# A minibinder against a 3-hydroxyacyl-CoA dehydrogenase domain protein

The binder covers an exposed β-strand on the target and the helices on either side of it, both of which offer nonpolar side chains bordered by acidic ones. The target is a 3-hydroxyacyl-CoA dehydrogenase C-terminal domain-containing protein from Neoptera, possibly one domain of the full protein.

Target sequence: MFVFFVRELDKYVDSQTILSSSTSTFMPSLFTKDLKHRDQVIVSHPVNPPYYVPLVEIVPAPWTRPEIAQKTRSLMEEIGQKPVSLSREIEGFVLNRIQYAILNEVWRLVADGILNVRDIDSVMSDGLGMRYAFLGPLETAHLNAEGMVSYCDRYSKTMYAVSQTMGPTPKMEGPQVAEVARQLEEMCPLDKLPERRAWSRFLMKIN

Starting binder, 79 residues: MIMLQIFRIKSRSGKRSYNVIVAEEDGEIMVLIKPGKYNEKNLKKLIEIVENLKNVFGGVEVKYYDDSNKFLEFLKVVE

In silico complex, binder last:
Amino acid sequence: MFVFFVRELDKYVDSQTILSSSTSTFMPSLFTKDLKHRDQVIVSHPVNPPYYVPLVEIVPAPWTRPEIAQKTRSLMEEIGQKPVSLSREIEGFVLNRIQYAILNEVWRLVADGILNVRDIDSVMSDGLGMRYAFLGPLETAHLNAEGMVSYCDRYSKTMYAVSQTMGPTPKMEGPQVAEVARQLEEMCPLDKLPERRAWSRFLMKIN
Amino acid sequence: MIMLQIFRIKSRSGKRSYNVIVAEEDGEIMVLIKPGKYNEKNLKKLIEIVENLKNVFGGVEVKYYDDSNKFLEFLKVVE
């Protein structure tokens, strides 16, 4: 159904047309390989709800013409978004891969009993997240030493050694899900989620 | 079921215009973006495309919008 759907749209692609997917699931090569105008197809992945963030990931297939990626980026800028351009496709693109890395470690720490859900979320909301609202992780590291080369000289061995103690990728299944959910439901019962989402959207709009 | 939505989008500066078809099936969104002036000639071309797609897919609901904020809102909400 989706492949047939995309093939029908491909019939209306002319030299000036961009065919864009908002998919978060598929790398563009997976559904564009056999299209007549495959070099004019790209992914533009927006990031929301509930947060209304302006980031859009621009993700080319291997055969997407560079000017298609550039025009897509310019369009997103022209309508007020904040595009980021990947040089090539990758599973999960970029934002989700970063988010999964964070969630995997957060999950392991709670599952191992290091701290509870309220406190682990506070590490982000009252800690790393406050700084990351203004500075990305690489610039933060750069400023935390005498530049990035200095940062790596000081910390690379420790970072590698600590990272080697991190456990396998959690599947986030079974009784650990129930325990994490129990703690989250104590903080916000399920019937209050719409109200909590509205509060979250309000914070994103004023920042 | 397949939803088709037509958007006419201008850049914030007003200097660039886009004629856009948003097509959604089962949560997957495809966007056909055609640069071009906001005029009756280009609208007729979009309507012809939409009519051909309706003939292929049948039972298609079509909505028309002239607002880039609505375009962004639909992309963000559907995901």

The binder's third strand pairs with the target strand through backbone hydrogen bonds. Every structure and binding outcome here comes from computation, with nothing measured. Each candidate is made from the best design so far, called the reference, and mutations always name binder residues.

## The paired strand and its flanks

The first candidate is V31→N/P35→I/S68→W. Binder V31 pairs with the backbone of target S20, P35 rests against target Q16, and S68 grazes target I79. When these are tried, predicted binding drops. N31 keeps the pairing, I35 meets target K71, and W68 lies against target L75 and I79. Added nonpolar contact is evidently not enough, though the loss cannot be assigned to one mutation.

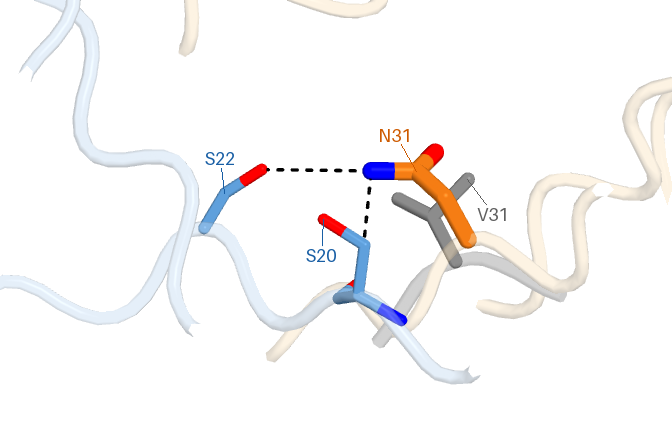
V31→N near target S20 and S22, with the old side chain gray, the new one orange and target residues blue. These views use one predicted model apiece and draw its polar contacts as dashes; the text goes by what most predictions agree on, which may be fewer bonds.

I49→F changes a residue in the binder's first helix that touches target Y12. Benchmarked against the reference, the variant ranks lower for predicted binding. F49 still meets that tyrosine, but hydrogen bonds from binder R12 and E28 disappear, so the larger ring may shift how the binder sits.

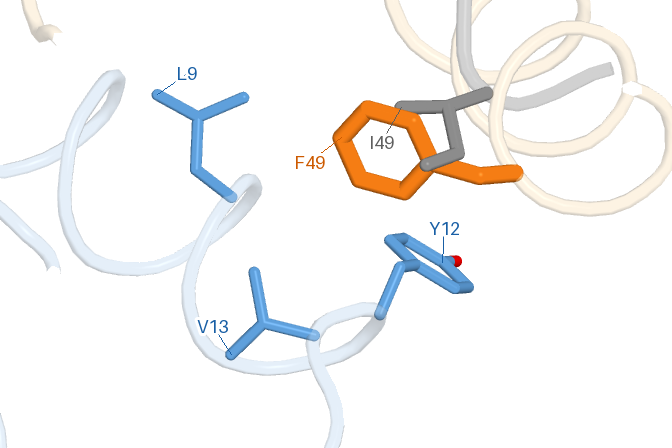
I49→F beside target L9, Y12 and V13.

In Y18→M/F57→M/E79→K, binder Y18 touches target L75 and hydrogen-bonds to target E78, F57 lies against target F4, F5 and E8, and E79 hydrogen-bonds to target S24 and H45. With these mutations, modelled binding comes out far weaker than for the reference. The methionines keep the packing partners, but the hydrogen bonds of binder positions 18 and 79 vanish, as do those of binder K34. These polar losses may share the blame.

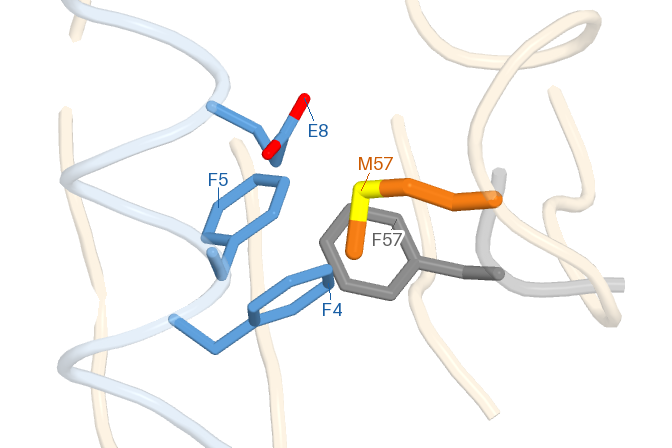
F57→M against target F4, F5 and E8.

K10→Y replaces a lysine on the binder's first strand that has no lasting contact with the target. The change is predicted to hurt binding severely. Y10 only brushes target I79, and the contacts do not explain the result.

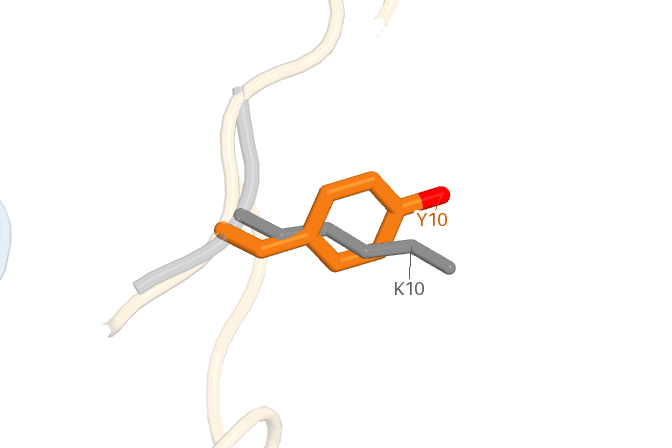
K10→Y, with no target residue near enough to draw.

## The polar rim

K34→R/L53→R/L75→A alters three separate sites. Binder K34 forms a salt bridge with target D14 and hydrogen-bonds to target T17 and the Y12 backbone. Binder L53 sits against target L9 and Y12, while binder L75 skims target S22 and P46. Trying the set sends computed binding sharply down. R34 keeps the salt bridge without the hydrogen bonds, R53 has no steady partner, and A75 hardly reaches target I79. Both the thinner polar network and a charge in place of L53 are plausible costs.

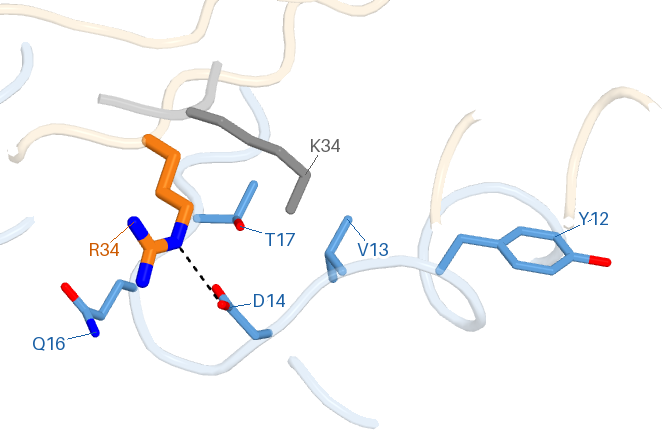
K34→R among target Y12, D14, Q16 and T17.

K34→A changes only the lysine that links target Y12, D14 and T17. Set against the reference, it ranks far lower for predicted binding. The binder can no longer be placed confidently on the target. Alanine supplies neither a charge nor a side-chain hydrogen bond, which suggests that the lysine's amino group anchors this end of the strand.

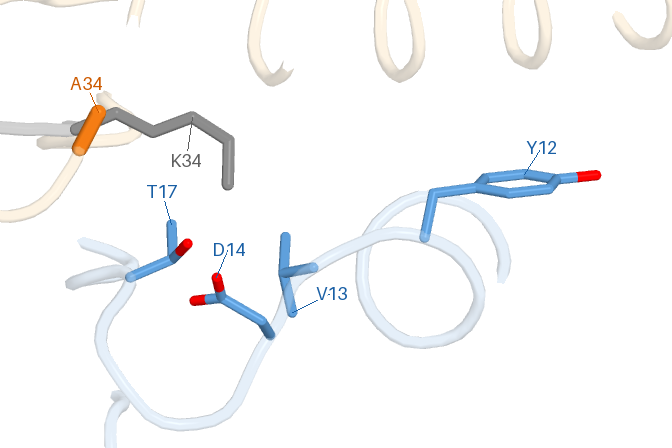
K34→A near target Y12, V13, D14 and T17.

Y18→F removes the hydroxyl from the tyrosine that touches target L75 and hydrogen-bonds to target E78. With this mutation, predicted binding comes out far weaker. The ring still meets the leucine, but the hydrogen bond is gone, as it is with methionine. The hydroxyl therefore seems important in the starting design, which remains the reference.

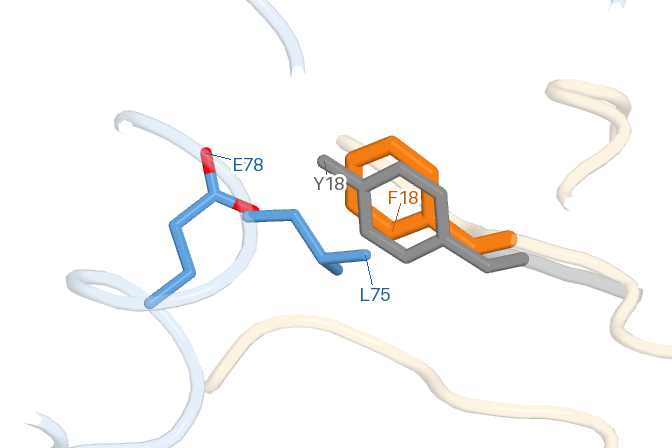
Y18→F beside target L75 and E78.

## Nonpolar surfaces on either side of the strand

L75→F changes the leucine in the binder's second helix that only skims target S22 and P46. The change helps predicted binding, and this candidate becomes the reference, with F75 carried forward. The ring settles against target S44, P46, V56 and M76, probably filling a largely nonpolar recess that leucine is too small to occupy.

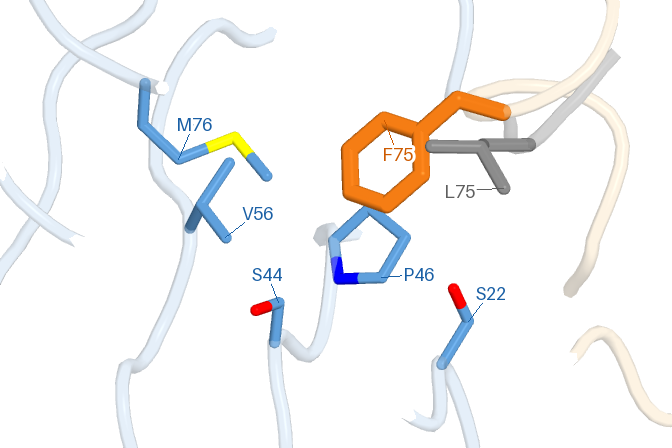
Binder L75→F among target S22, S44, P46, V56 and M76.

L53→Y replaces the leucine that contacts target L9 and Y12 in the starting design. When it is tried, modelled binding falls steeply. No reliable placement of the binder emerges, so new contacts cannot be read. A bulky, polar-tipped side chain may fit poorly against this helix, consistent with arginine's earlier loss of contact here.

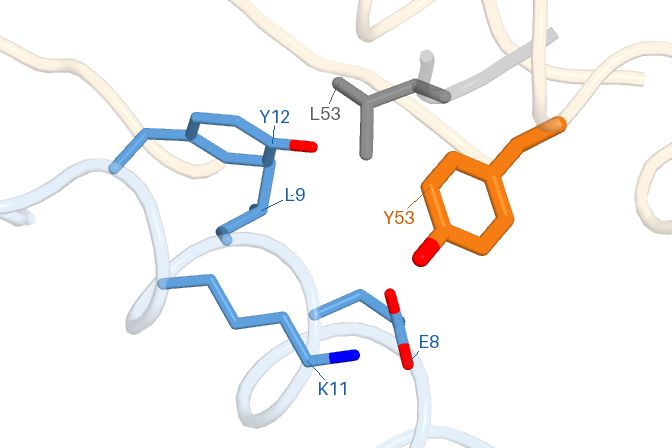
L53→Y laid onto the earlier design's pose, near target E8, L9, K11 and Y12.

I29→V/M30→N/K34→R runs along the pairing strand. Binder I29 pairs with target S22, M30 reaches target F2, F5, V6, L9, L19 and S21, and K34 holds target Y12, D14 and T17. Compared with the reference, the variant ranks far lower for computed binding. V29 preserves the pairing, but N30 touches only target L9, and R34 misses the target Y12 backbone. A polar amide in a hydrophobic cluster is a likely cost, although it is not tested alone.

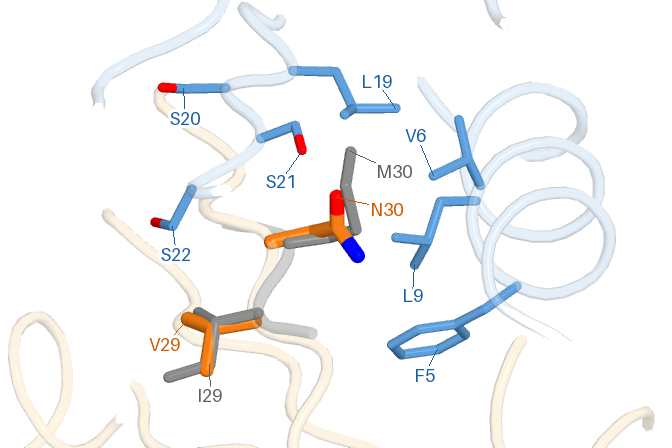
M30→N and I29→V near target F5, L9, L19 and S22.

In R12→V/E25→V/E79→N, binder R12 makes a backbone hydrogen bond with target E78, E25 lies on target M1 and F5, and E79 now only grazes target S24 and N48. With these mutations, binding is expected to be far weaker than for the reference. V12 keeps the backbone bond, V25 adds target F2, and N79 stays peripheral. Binder A23 and M30 both lose target L9, and M30 also loses target F5, so looser central packing may outweigh the gains.

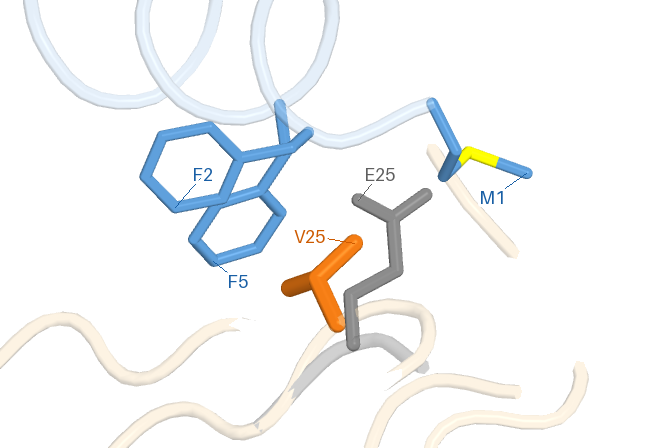
E25→V against target M1, F2 and F5.

E25→V/M30→V/V31→Q changes the glutamate on target M1 and F5, the methionine in the hydrophobic cluster, and the valine paired with target S20. The combination helps predicted binding and becomes the reference, so all three mutations carry forward. V25 again adds target F2, and V30 retains target F2, F5, L9 and L19. Q31 keeps the pairing and adds hydrogen bonds to target S20 and S22. Strand-favoring valines on nonpolar surface and an amide beside serines make chemical sense, but no single mutation can take the credit.

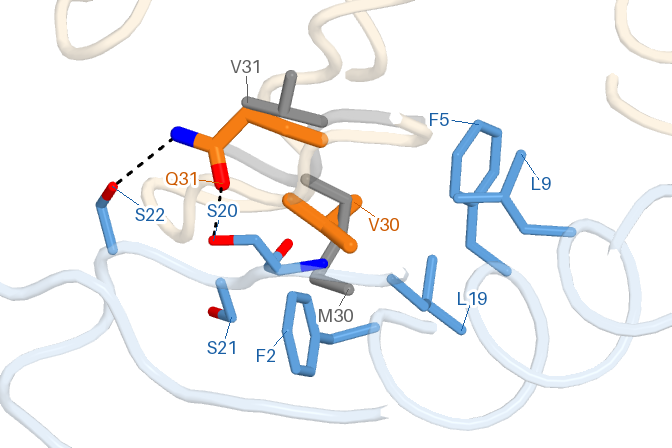
M30→V and V31→Q with target F2, F5, L9, L19, S20 and S22.

V30→D replaces the valine now resting on target F2, F5, L9 and L19. Trying it lowers predicted binding drastically, and no dependable bound arrangement is found. Burying a carboxylate among these side chains is probably costly. Together with the methionine, valine and asparagine designs, this points to a need for nonpolar character at position 30.

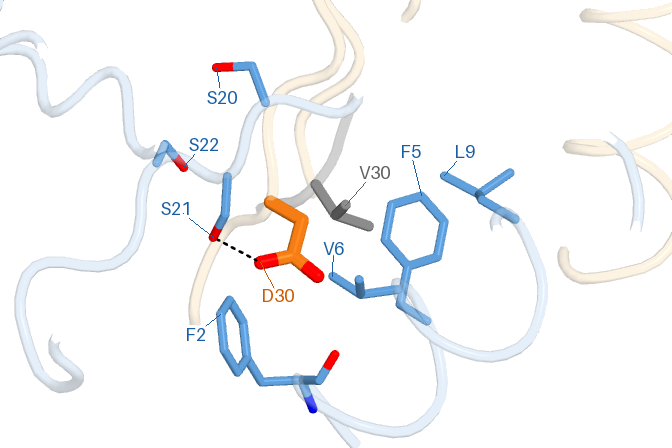
V30→D near target F2, F5, V6, L9 and S21.

## Contacts from the binder's helices and second strand

V56→K changes a residue in the binder's first helix that touches target E8. Benchmarked against the reference, it ranks about equally for predicted binding and is not kept. K56 still lies against the glutamate but also approaches target K11, so attraction and repulsion may roughly cancel.

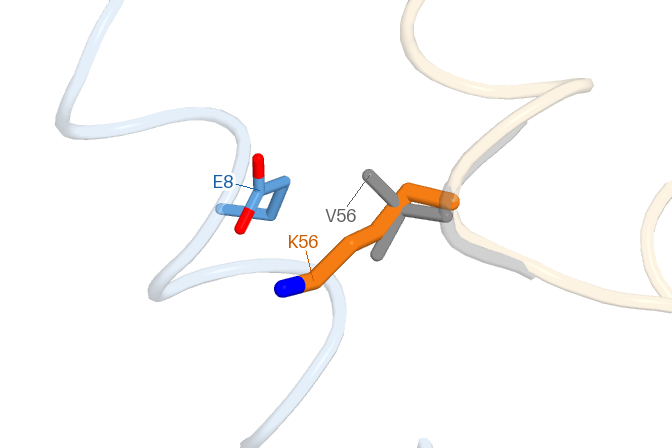
V56→K beside target E8.

L72→M changes a residue in the binder's second helix that now rests on target Y51. With methionine, modelled binding comes out about equal, and the reference stands. M72 touches target P50 as well as Y51, suggesting that either nonpolar side chain serves here.

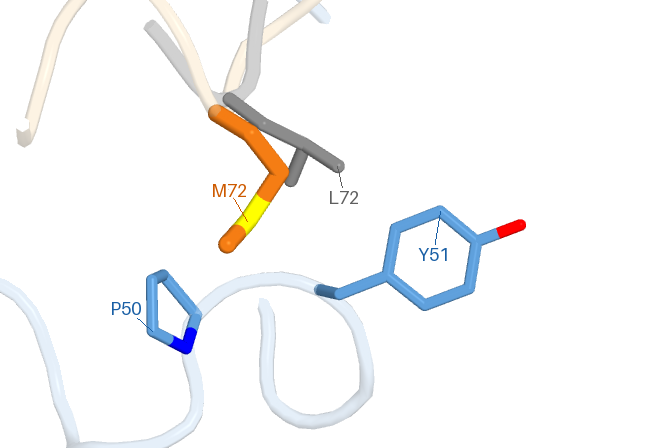
L72→M next to target P50 and Y51.

In I29→V/L32→A/F71→A, binder I29 hydrogen-bonds through its backbone to target S21 and S22, L32 touches target T17, and F71 lies against target I79 and Q81. The combined change hurts predicted binding. V29 keeps the backbone bonds and A32 meets target L9, but A71 has no stable contact, and binder Q31 loses a hydrogen bond to target S20. Losing the aromatic ring may matter, though its effect is not isolated.

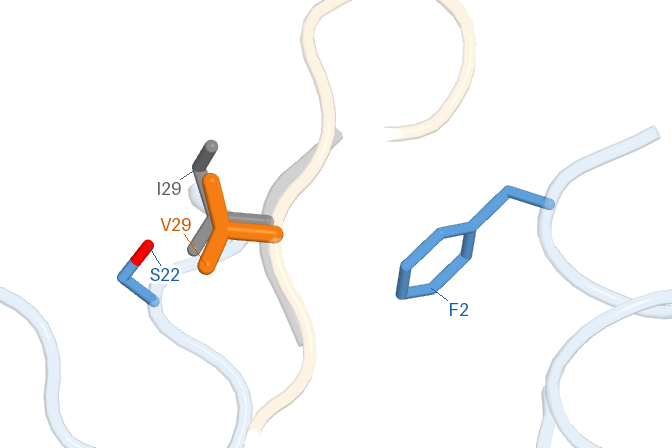
I29→V near target F2 and S22.

A23→L enlarges a residue on the binder's second strand that touches target F5. When it is tried, computed binding drops sharply. L23 reaches target F5 and L9, while binder I2 loses target M1 and binder L4 loses target F5. The extra bulk may wedge the binder's first strand away from the target.

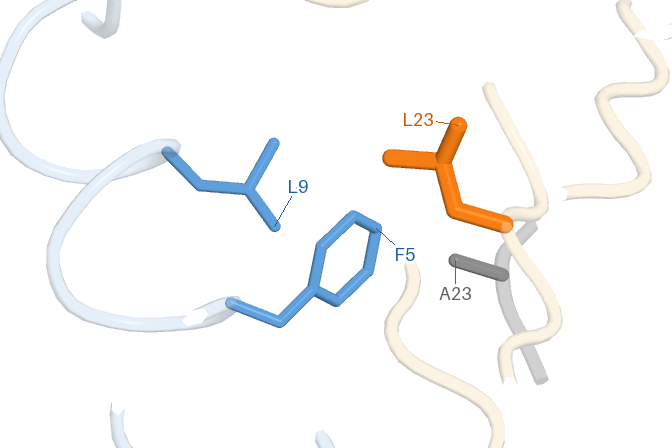
A23→L against target F5 and L9.

V56→S puts a small polar residue in place of the valine on target E8. Relative to the reference, it ranks about the same for predicted binding and is not adopted. S56 scarcely reaches the glutamate. As with lysine, the result suggests that this contact contributes little.

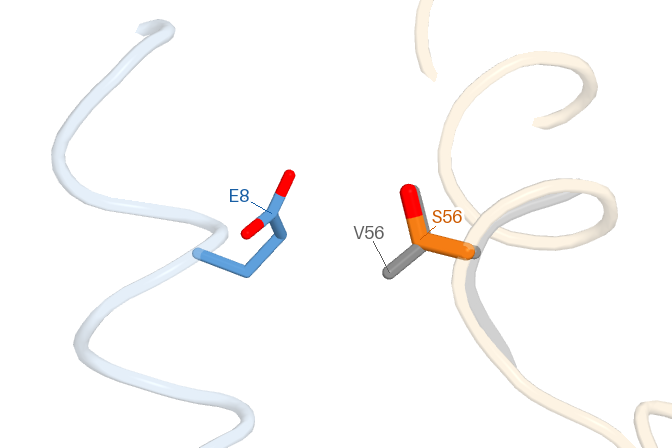
V56→S beside target E8.

## The whole interface

The best design carries E25→V/M30→V/V31→Q/L75→F. It ranks above the start for predicted binding, and its interface is modelled with confidence.

Final sequence: MIMLQIFRIKSRSGKRSYNVIVAEVDGEIVQLIKPGKYNEKNLKKLIEIVENLKNVFGGVEVKYYDDSNKFLEFFKVVE

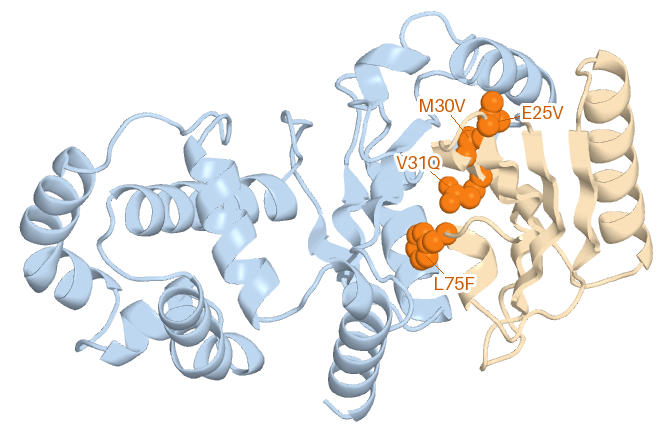
The final complex, with the target pale blue, the binder pale orange and side chains that differ from the start as orange spheres.

The predictions favor a binder whose residues 29, 31 and 33 pair with the backbone of target S22, S20 and I18, with nonpolar packing on both sides. Binder position 30 needs a hydrophobic side chain facing target F2, F5, L9 and L19, and position 75 does better with phenylalanine against target P46, V56 and M76. Valine at 25 and glutamine at 31 are supported only in combination with valine at 30.

At the rim, the predictions favor lysine at binder position 34 for target Y12, D14 and T17. They also favor tyrosine at 18, although its hydrogen bond to target E78 is absent from the final model. Binder positions 56 and 72 tolerate the replacements tried.

The changes to avoid are a charge or, probably, any polar group at binder position 30, larger side chains like those tried at 23, 49 and 53, tyrosine at 10, and trimming 29, 32 and 71 together. Extra bulk appears to pay only where the target has room for it.